Interviewer: The binder, an antibody Fv, covers a mostly helical surface of an Hpt domain-containing protein from Paracoccaceae, where hydrophobic and charged side chains mingle.

The target: MRMTGGVRMLPGGIAGALQRAGIGPDDGTLDVMAFETILAEFGPDLLSRVAASFRAEAQGALDALDTAVAARDAVAAGQQCHFIKGSALYLALGRLSGLCERLEGEARSGECPGPDAAASLRAEVIHGLDALIALGLLTDR

The starting binder, numbered sequentially along each chain: VH: EVQLQESGPSLVKPSQTLSLTCSVTGVSITLKLWNWIRKFPGNKFEYMGYIINETFIFYNPSLKSRISFTRDTSKNQFYLKLNSVTTEDTATYYCAITQKFIWGAGTTVTVSS VL: DVVMTQSPVSLPVSLGDQASISCRSSQSVVDSFGYSLLHWFLQKPGQSPKLLIYKASNRASGVPDRFSGSGSGTDFTFKISRVEAEDLGVYFCFQTKQDLITFGGGTKLEIK

The predicted pose of the binder on its target:
């Protein structure tokens, strides 16, 4: 049985919704195949609550990352990247989770992320939130 | 094929902490929603809550002060701790995956002096 | 909390009879996709719960077609077209619309 009933809530499906928001369906912002699987498992209402929790906690995690970067604290920076990565995986935000994985790995090897890396991660969180809004999982502010 | 198996003590004394393990085979516990449910004597079910991951957990508000869920992805297990048990916590405890509504076999826990 | 009211509490039948069980929720269990997140399971003594019907009307894998479910919103019905001996046990409805899953009180299907 197909459990992807969410396509009727999104004219043109997931790819169409992303394209209307100016997000390339193949640019990696959203892993569409993983998202379809996650949506089928959780349903739209639970997944919207997961998305809302991510939005609510992401700002604090990014601020903590900026603080760790300013202090050159690689361990604390890596912990924030790990936290954001976990949230991004459950929303199929592939580019964000990939960036978090890379920065976490560098932090583990003793390479503290710099201010440019923190800014890039903040930009990817914004791109991810925009994708979730386009999919109807979050409302505009 | 997905299988769930509860394990833990069958007898716990009042005021102690009940700790249960759900062992999962046939699927990774990542990216899934995992439930704890208990059945009291008299065929009354109570939902205890779910864990998705370390940052997304729901607890039944009636248990929130006493309950915690954790997981270990390397062992493919998730866990229940229920603090300060009383005889009213005597029940059969089940773990389950909601999306497929597959339940474990259940483990009966008696709280008694 | 969504209160689930299930009736009857006990349903005596003869083998071959039709059985019908009612479940009512105190508020709508319809999700934003339009599915009624109301489900039915059977528990026999000493066994784990076995899902029979999900999302009001869909039979779970391996469930015989004599079992059916219907209804939407707040009023739901579960039916067995011809009761067999293996169908005896306690039937429960439950909803998954809210994080706090809630269950009906059960209906014991038994031989008259």
């Amino acid at each position: 049985m197909r459990m992807t009933g969410g396509v009727r809530m999104l004219p043109g499906g997931i790819a169409g919704a992303l394209q209307r928001a100016g997000i390339g369906p193949d640019d990696g912002t959203l892993d569409v195949m993983a998202f379809e699987t996650i949506l089928a498992e959780f349903g739209p209402d639970l997944l919207s609550r997961v998305a809302a929790s991510f939005r609510a906690e992401a700002q604090g995690a990014l601020d903590a990352l900026d603080t760790a970067v300013a202090a050159r604290d690689a361990v604390a920076a890596g912990q924030q990247c790990h936290f954001i990565k976990g949230s991004a995986l459950y929303l199929a935000l592939g580019r964000l989770s990939g960036l978090c994985e890379r920065l976490e790995g560098e932090a583990r090897s003793g390479e503290c992320p710099g201010p440019d890396a923190a800014a890039s991660l903040r930009a990817e969180v914004i791109h991810g939130l925009d994708a979730l809004i386009a999919l109807g999982l979050l409302t505009d502010r | 094929e997905v299988q769930l198996q509860e394990s833990g003590p069958s007898l716990v004394k009042p005021s102690q902490t009940l700790s249960l393990t759900c062992s999962v085979t046939g699927v990774s516990i990542t990216l899934k929603l995992w439930n704890w449910i208990r059945k009291f004597p008299g065929n009354k079910f109570e939902y205890m809550g779910y864990i998705i991951n370390e940052t997304f957990i729901f607890y039944n508000p009636s248990l929130k002060s006493r309950i915690s869920f954790t997981r270990d992805t390397s062992k493919n297990q998730f866990y229940l701790k229920l603090n300060s048990v009383t005889t009213e916590d005597t029940a059969t405890y089940y773990c389950a995956i909601t999306q497929k509504f597959i339940w474990g076999a259940g483990t009966t826990v008696t709280v008694s002096s | 909390d969504v209160v689930m009211t299930q009736s009857p509490v006990s349903l005596p039948v003869s083998l071959g009879d039709q059985a019908s069980i009612s479940c009512r929720s105190s508020q709508s269990v319809v999700d934003s996709f339009g599915y009624s997140l109301l489900h039915w399971f059977l528990q026999k003594p000493g066994q784990s719960p076995k899902l029979l019907i999900y999302k009001a009307s869909n039979r779970a894998s391996g469930v015989p077609d004599r079992f059916s479910g219907s209804g939407s919103g707040t009023d739901f019905t579960f039916k067995i077209s011809r009761v067999e001996a293996e169908d005896l046990g306690v039937y429960f409805c439950f909803q998954t619309k809210q994080d706090l899953i809630t269950f009906g009180g059960g209906t014991k299907l038994e031989i008259k």

What are we judging from?

Designer: Every structure and outcome is a computed prediction, with no laboratory measurement behind it.

Interviewer: What happens with heavy L33Q+Y50R?

Designer: Heavy L33, in CDR-H1, rests against target L46, which Y50 in CDR-H2 grazes. Predicted binding is weaker than at the start, and no reliable pose emerges. Polar replacements probably suit that leucine poorly, though either swap could be responsible.

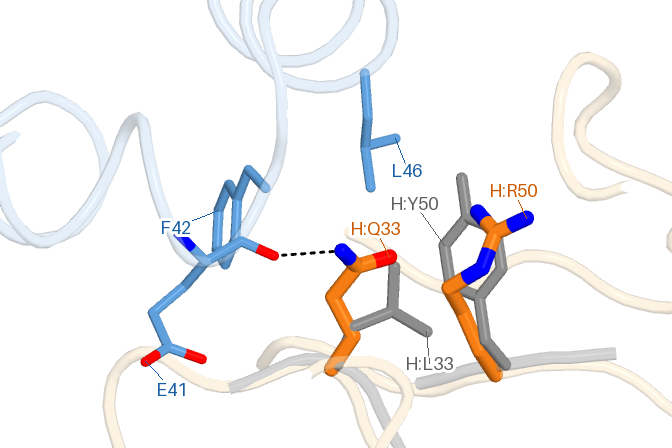
Heavy L33Q+Y50R near target E41, F42 and L46, with old side chains gray, new ones orange and target residues blue. Throughout, dashed lines are the polar contacts of just the one model drawn; only those that persist from model to model count as bonds in the text.

Interviewer: And heavy Q99R, in CDR-H3?

Designer: The glutamine lies against target E41. This mutant is more likely to bind, by the model, and becomes the current lead. Arginine only brushes target E41, F42 and L46, while heavy I52 replaces L33 against that leucine. Positive charge near the glutamate may help, although no salt bridge appears.

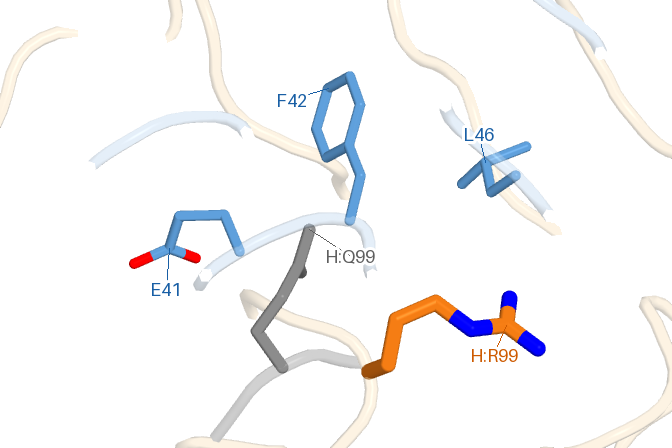
Heavy Q99R beside target E41, F42 and L46.

Interviewer: What about heavy L31G?

Designer: This CDR-H1 leucine contacts target L89 and Y90, and hydrogen-bonds to Y90 through the backbone. Predicted binding weakens. Glycine scarcely reaches Y90, and heavy I52 and N53 also lose contacts with it, suggesting that leucine helps seat these loops in this design.

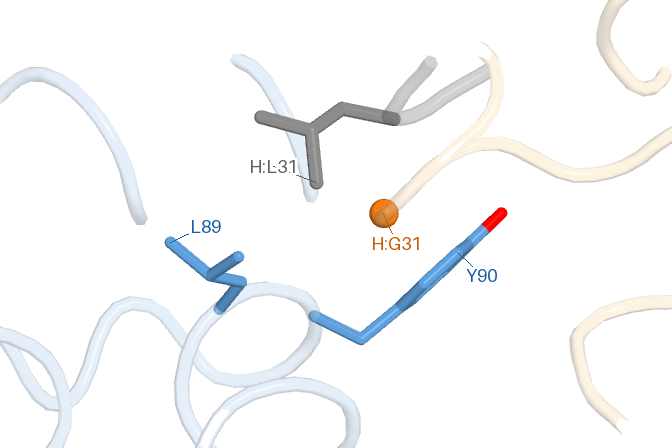
Heavy L31G with target L89 and Y90.

Interviewer: How does light S32Q+D99Y fare?

Designer: Light S32, in CDR-L1, hydrogen-bonds to target D45, and D99, in CDR-L3, forms a salt bridge with target R49. The model finds binding far less likely and settles on no pose. Glutamine may be too long for serine's place, and tyrosine lacks aspartate's charge.

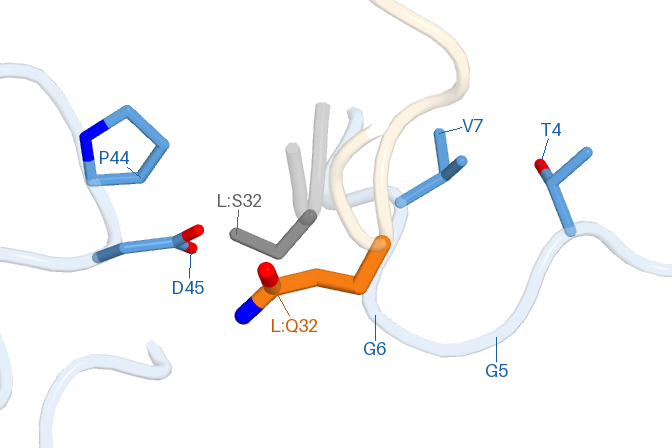
Light S32Q near target P44 and D45, with the mutant laid onto the earlier design's pose.

Interviewer: And light F33A+D99G?

Designer: Light F33, in CDR-L1, covers target L39 and P44, while D99 pairs with target R49. Predicted binding is much weaker, with no trustworthy pose. Stripping away both a hydrophobic ring and a charge plausibly leaves too little to hold the light chain.

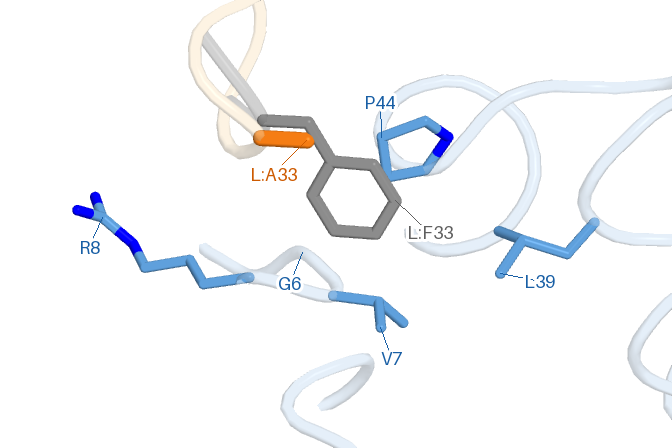
Light F33A near target R8, L39 and P44.

Interviewer: Take heavy F56N with light D31L+G34S+D99N.

Designer: Heavy F56, in CDR-H2, lies across target L46, R49, V50 and S53. Light D31 skims target P44 and D45, light G34 skims target V7, and light D99 bridges to target R49. This mutant is far less likely to bind, by the model, and its placement is uncertain. Losing the ring or the salt bridge could explain that, but no swap is isolated.

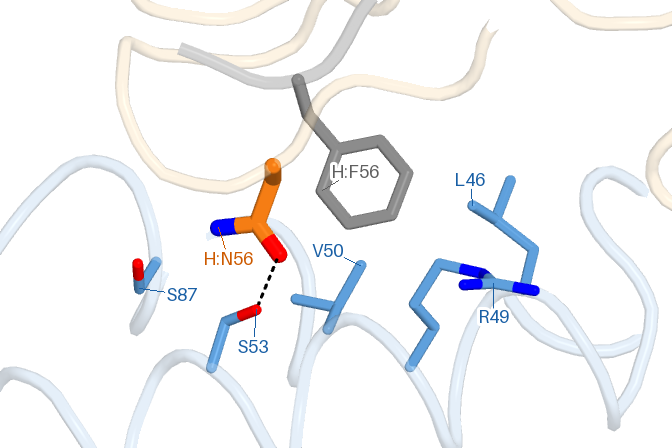
Heavy F56N beside target L46, R49, V50 and S53.

Interviewer: What of heavy F101G with light L100P?

Designer: These CDR-H3 and CDR-L3 residues have no consistent target contact. Predicted binding falls sharply, and no dependable pose remains. Contacts don't explain it, though proline might distort CDR-L3.

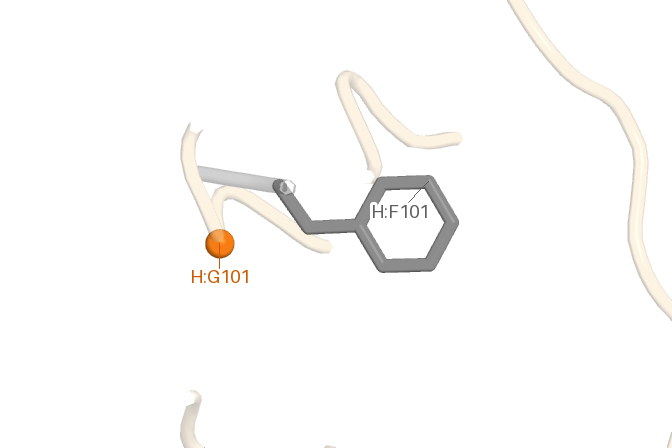
Heavy F101G, with no target residue close enough to draw.

Interviewer: And heavy I52W?

Designer: This CDR-H2 isoleucine nestles among target F42, L46 and Y90, with a backbone hydrogen bond to Y90. The swap leaves predicted binding far weaker, without a convincing pose. Tryptophan is probably too bulky for that space.

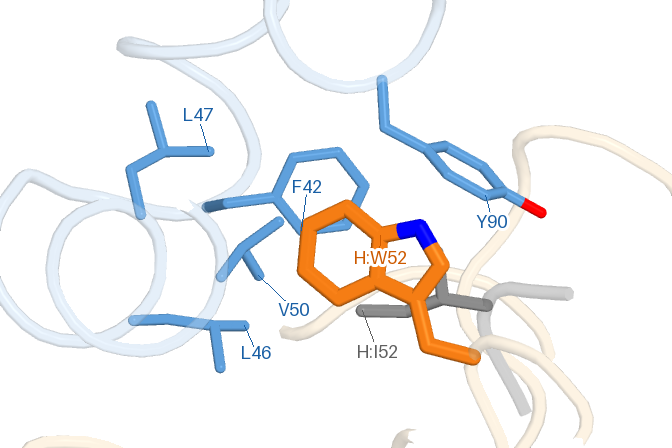
Heavy I52W among target F42, L46 and Y90.

Interviewer: Where does light F33Y+Y35D leave us?

Designer: Light F33 sits on target L39 and P44, while its CDR-L1 neighbour Y35 has no regular contact. Predicted binding is stronger, so both swaps join heavy Q99R in the current lead. Light Y33 meets target M9 and P44, and light D35 forms a salt bridge with target R8. Keeping a ring while adding a complementary charge may explain the gain.

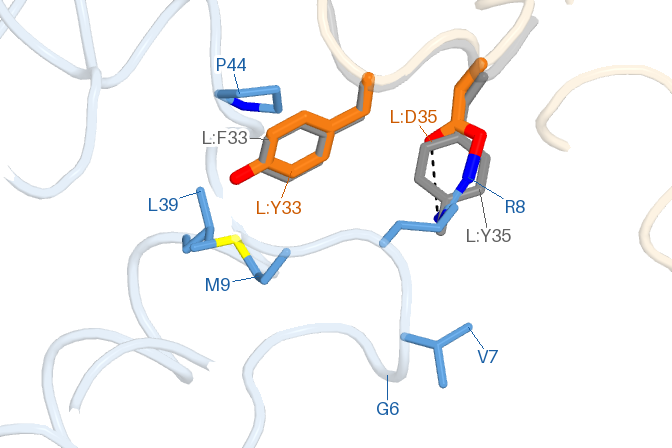
Light F33Y+Y35D near target R8, M9, L39 and P44.

Interviewer: Consider heavy T30K+L31G+K32R+N53K.

Designer: Heavy T30 grazes target Y90, and heavy K32 grazes target E41, F42 and Y90. Heavy L31 and N53 lean on that tyrosine, with L31 also hydrogen-bonding to it and touching target L89. By the model, binding is more likely, and the whole set enters the current lead.

Heavy R32 now makes a salt bridge with target E41, as heavy K53 does with target E57, which heavy T55 also hydrogen-bonds. Heavy K30 brushes target L89 and Y90, and heavy G31 keeps the backbone bond. Since L31G alone was unfavorable, the new charge pairs may be compensating for it.

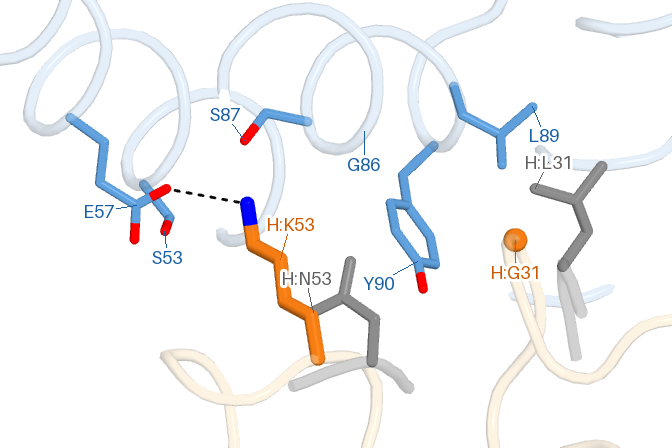
Heavy L31G+N53K near target E57, L89 and Y90.

Interviewer: How about heavy E54P+T98V with light Y33W+Q98H?

Designer: Only light Y33 steadily touches the target, at M9, L39 and P44. Predicted binding is about the same, so the current lead stays. Tryptophan extends to target R8 and L10, while the other new residues remain out of contact. This spot seems to accommodate a larger ring, without evident benefit.

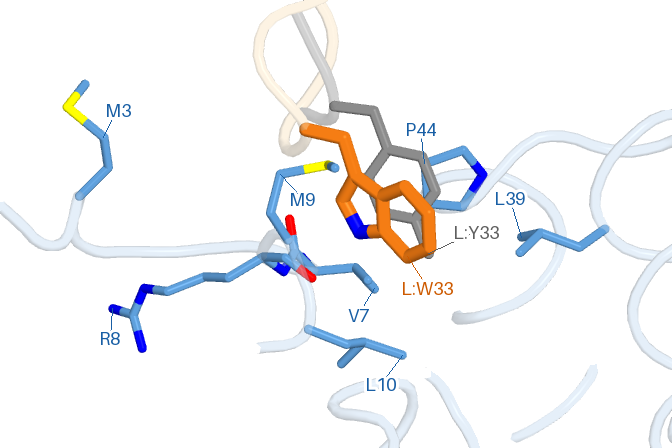
Light Y33W beside target R8, M9, L10, L39 and P44.

Interviewer: And heavy F56N with light S32L?

Designer: Heavy F56 spans target L46, R49, V50 and S53, and light S32 hydrogen-bonds to target D45. The mutant is less likely to bind, by the model. The pose shifts, heavy N56 just reaches target V50, and heavy K53 and T55 lose target E57. Light L32 meets target P44 and L137 and makes a backbone bond to D45, which apparently cannot offset those losses.

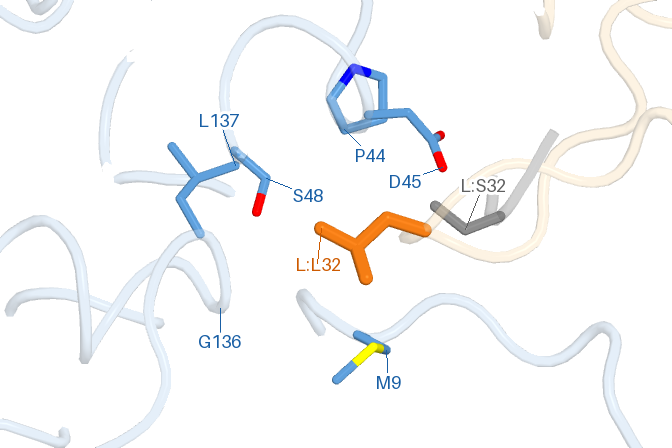
Light S32L near target P44, D45 and L137.

Interviewer: What does heavy K100R+F101G do?

Designer: Neither CDR-H3 residue has a lasting target contact. Predicted binding strengthens, and this becomes the current lead. Heavy R100 forms a salt bridge with target E41, heavy I97 settles against that glutamate, and heavy L33 and Y50 contact target L46, though heavy T55 loses target E57. Heavy G101 touches nothing on the target but may let the loop adjust. Its tolerance here points toward light L100P in the earlier pairing, although the background differs.

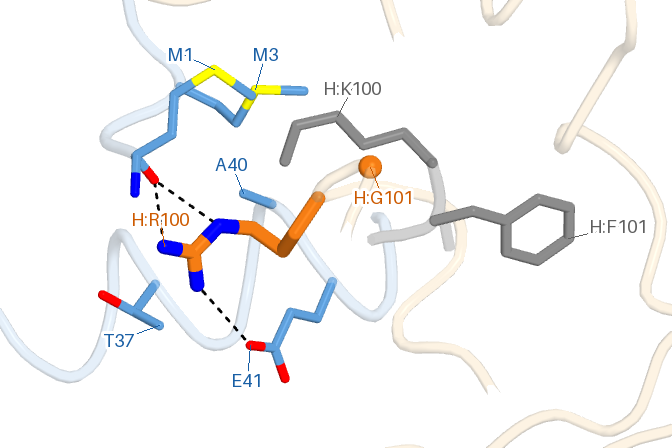
Heavy K100R+F101G near target A40 and E41, with the old binder laid onto the new pose.

Interviewer: And light V29I?

Designer: This CDR-L1 valine makes no steady target contact. The model sees essentially no change in binding, and the current lead stands. Isoleucine likewise stays off the target, probably too modest a change to matter.

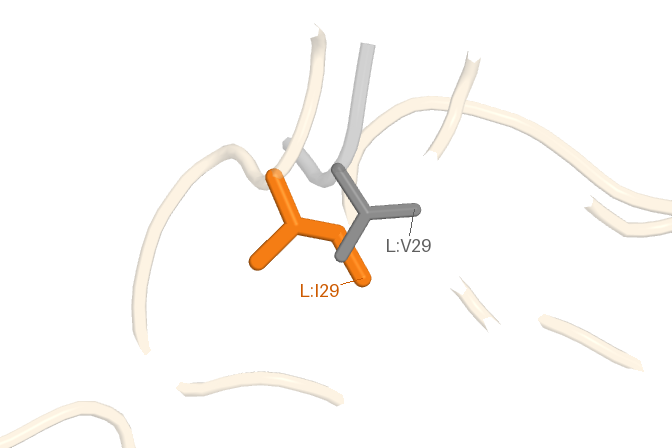
Light V29I, with no target residue near enough to show.

Interviewer: Which design is best overall?

Designer: The one carrying heavy T30K+L31G+K32R+N53K+Q99R+K100R+F101G and light F33Y+Y35D. Its predicted binding is far stronger than the starting design's, and its modelled interface is confident.

Its sequence: VH: EVQLQESGPSLVKPSQTLSLTCSVTGVSIKGRLWNWIRKFPGNKFEYMGYIIKETFIFYNPSLKSRISFTRDTSKNQFYLKLNSVTTEDTATYYCAITRRGIWGAGTTVTVSS VL: DVVMTQSPVSLPVSLGDQASISCRSSQSVVDSYGDSLLHWFLQKPGQSPKLLIYKASNRASGVPDRFSGSGSGTDFTFKISRVEAEDLGVYFCFQTKQDLITFGGGTKLEIK

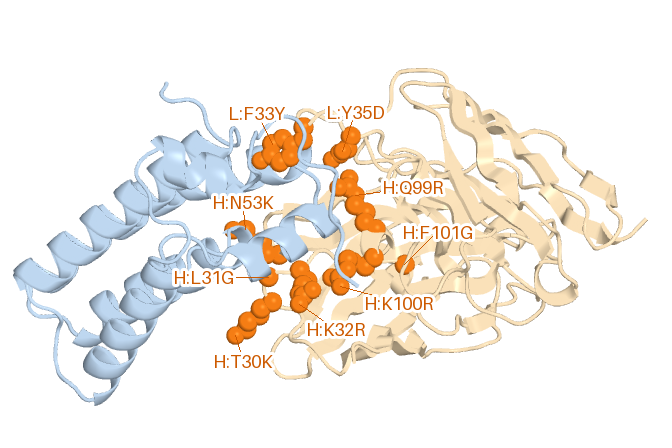
The final complex, with the target pale blue, the binder pale orange and side chains that differ from the start as orange spheres.

Interviewer: So what does this target want?

Designer: The predictions favor a hydrophobic center edged with complementary charges. Heavy L33, Y50, I52 and F56 cover target L46, while heavy G31 and I52 make backbone bonds to target Y90. Arginines at heavy 32, 99 and 100 gather around target E41, and heavy K53 pairs with target E57.

On the light chain, they favor an aromatic ring at 33 over target L39 and P44, small polar S32 and positive K97 at target D45, and negative D99 at target R49. Light D35's bridge to target R8 is absent from the final model, so it looks less dependable.

They argue against great bulk at heavy 52. More tentatively, because these swaps came in groups, they discourage polar replacements around target L46, removing the light 33 ring or light 99 charge, enlarging light 32, and proline at light 100.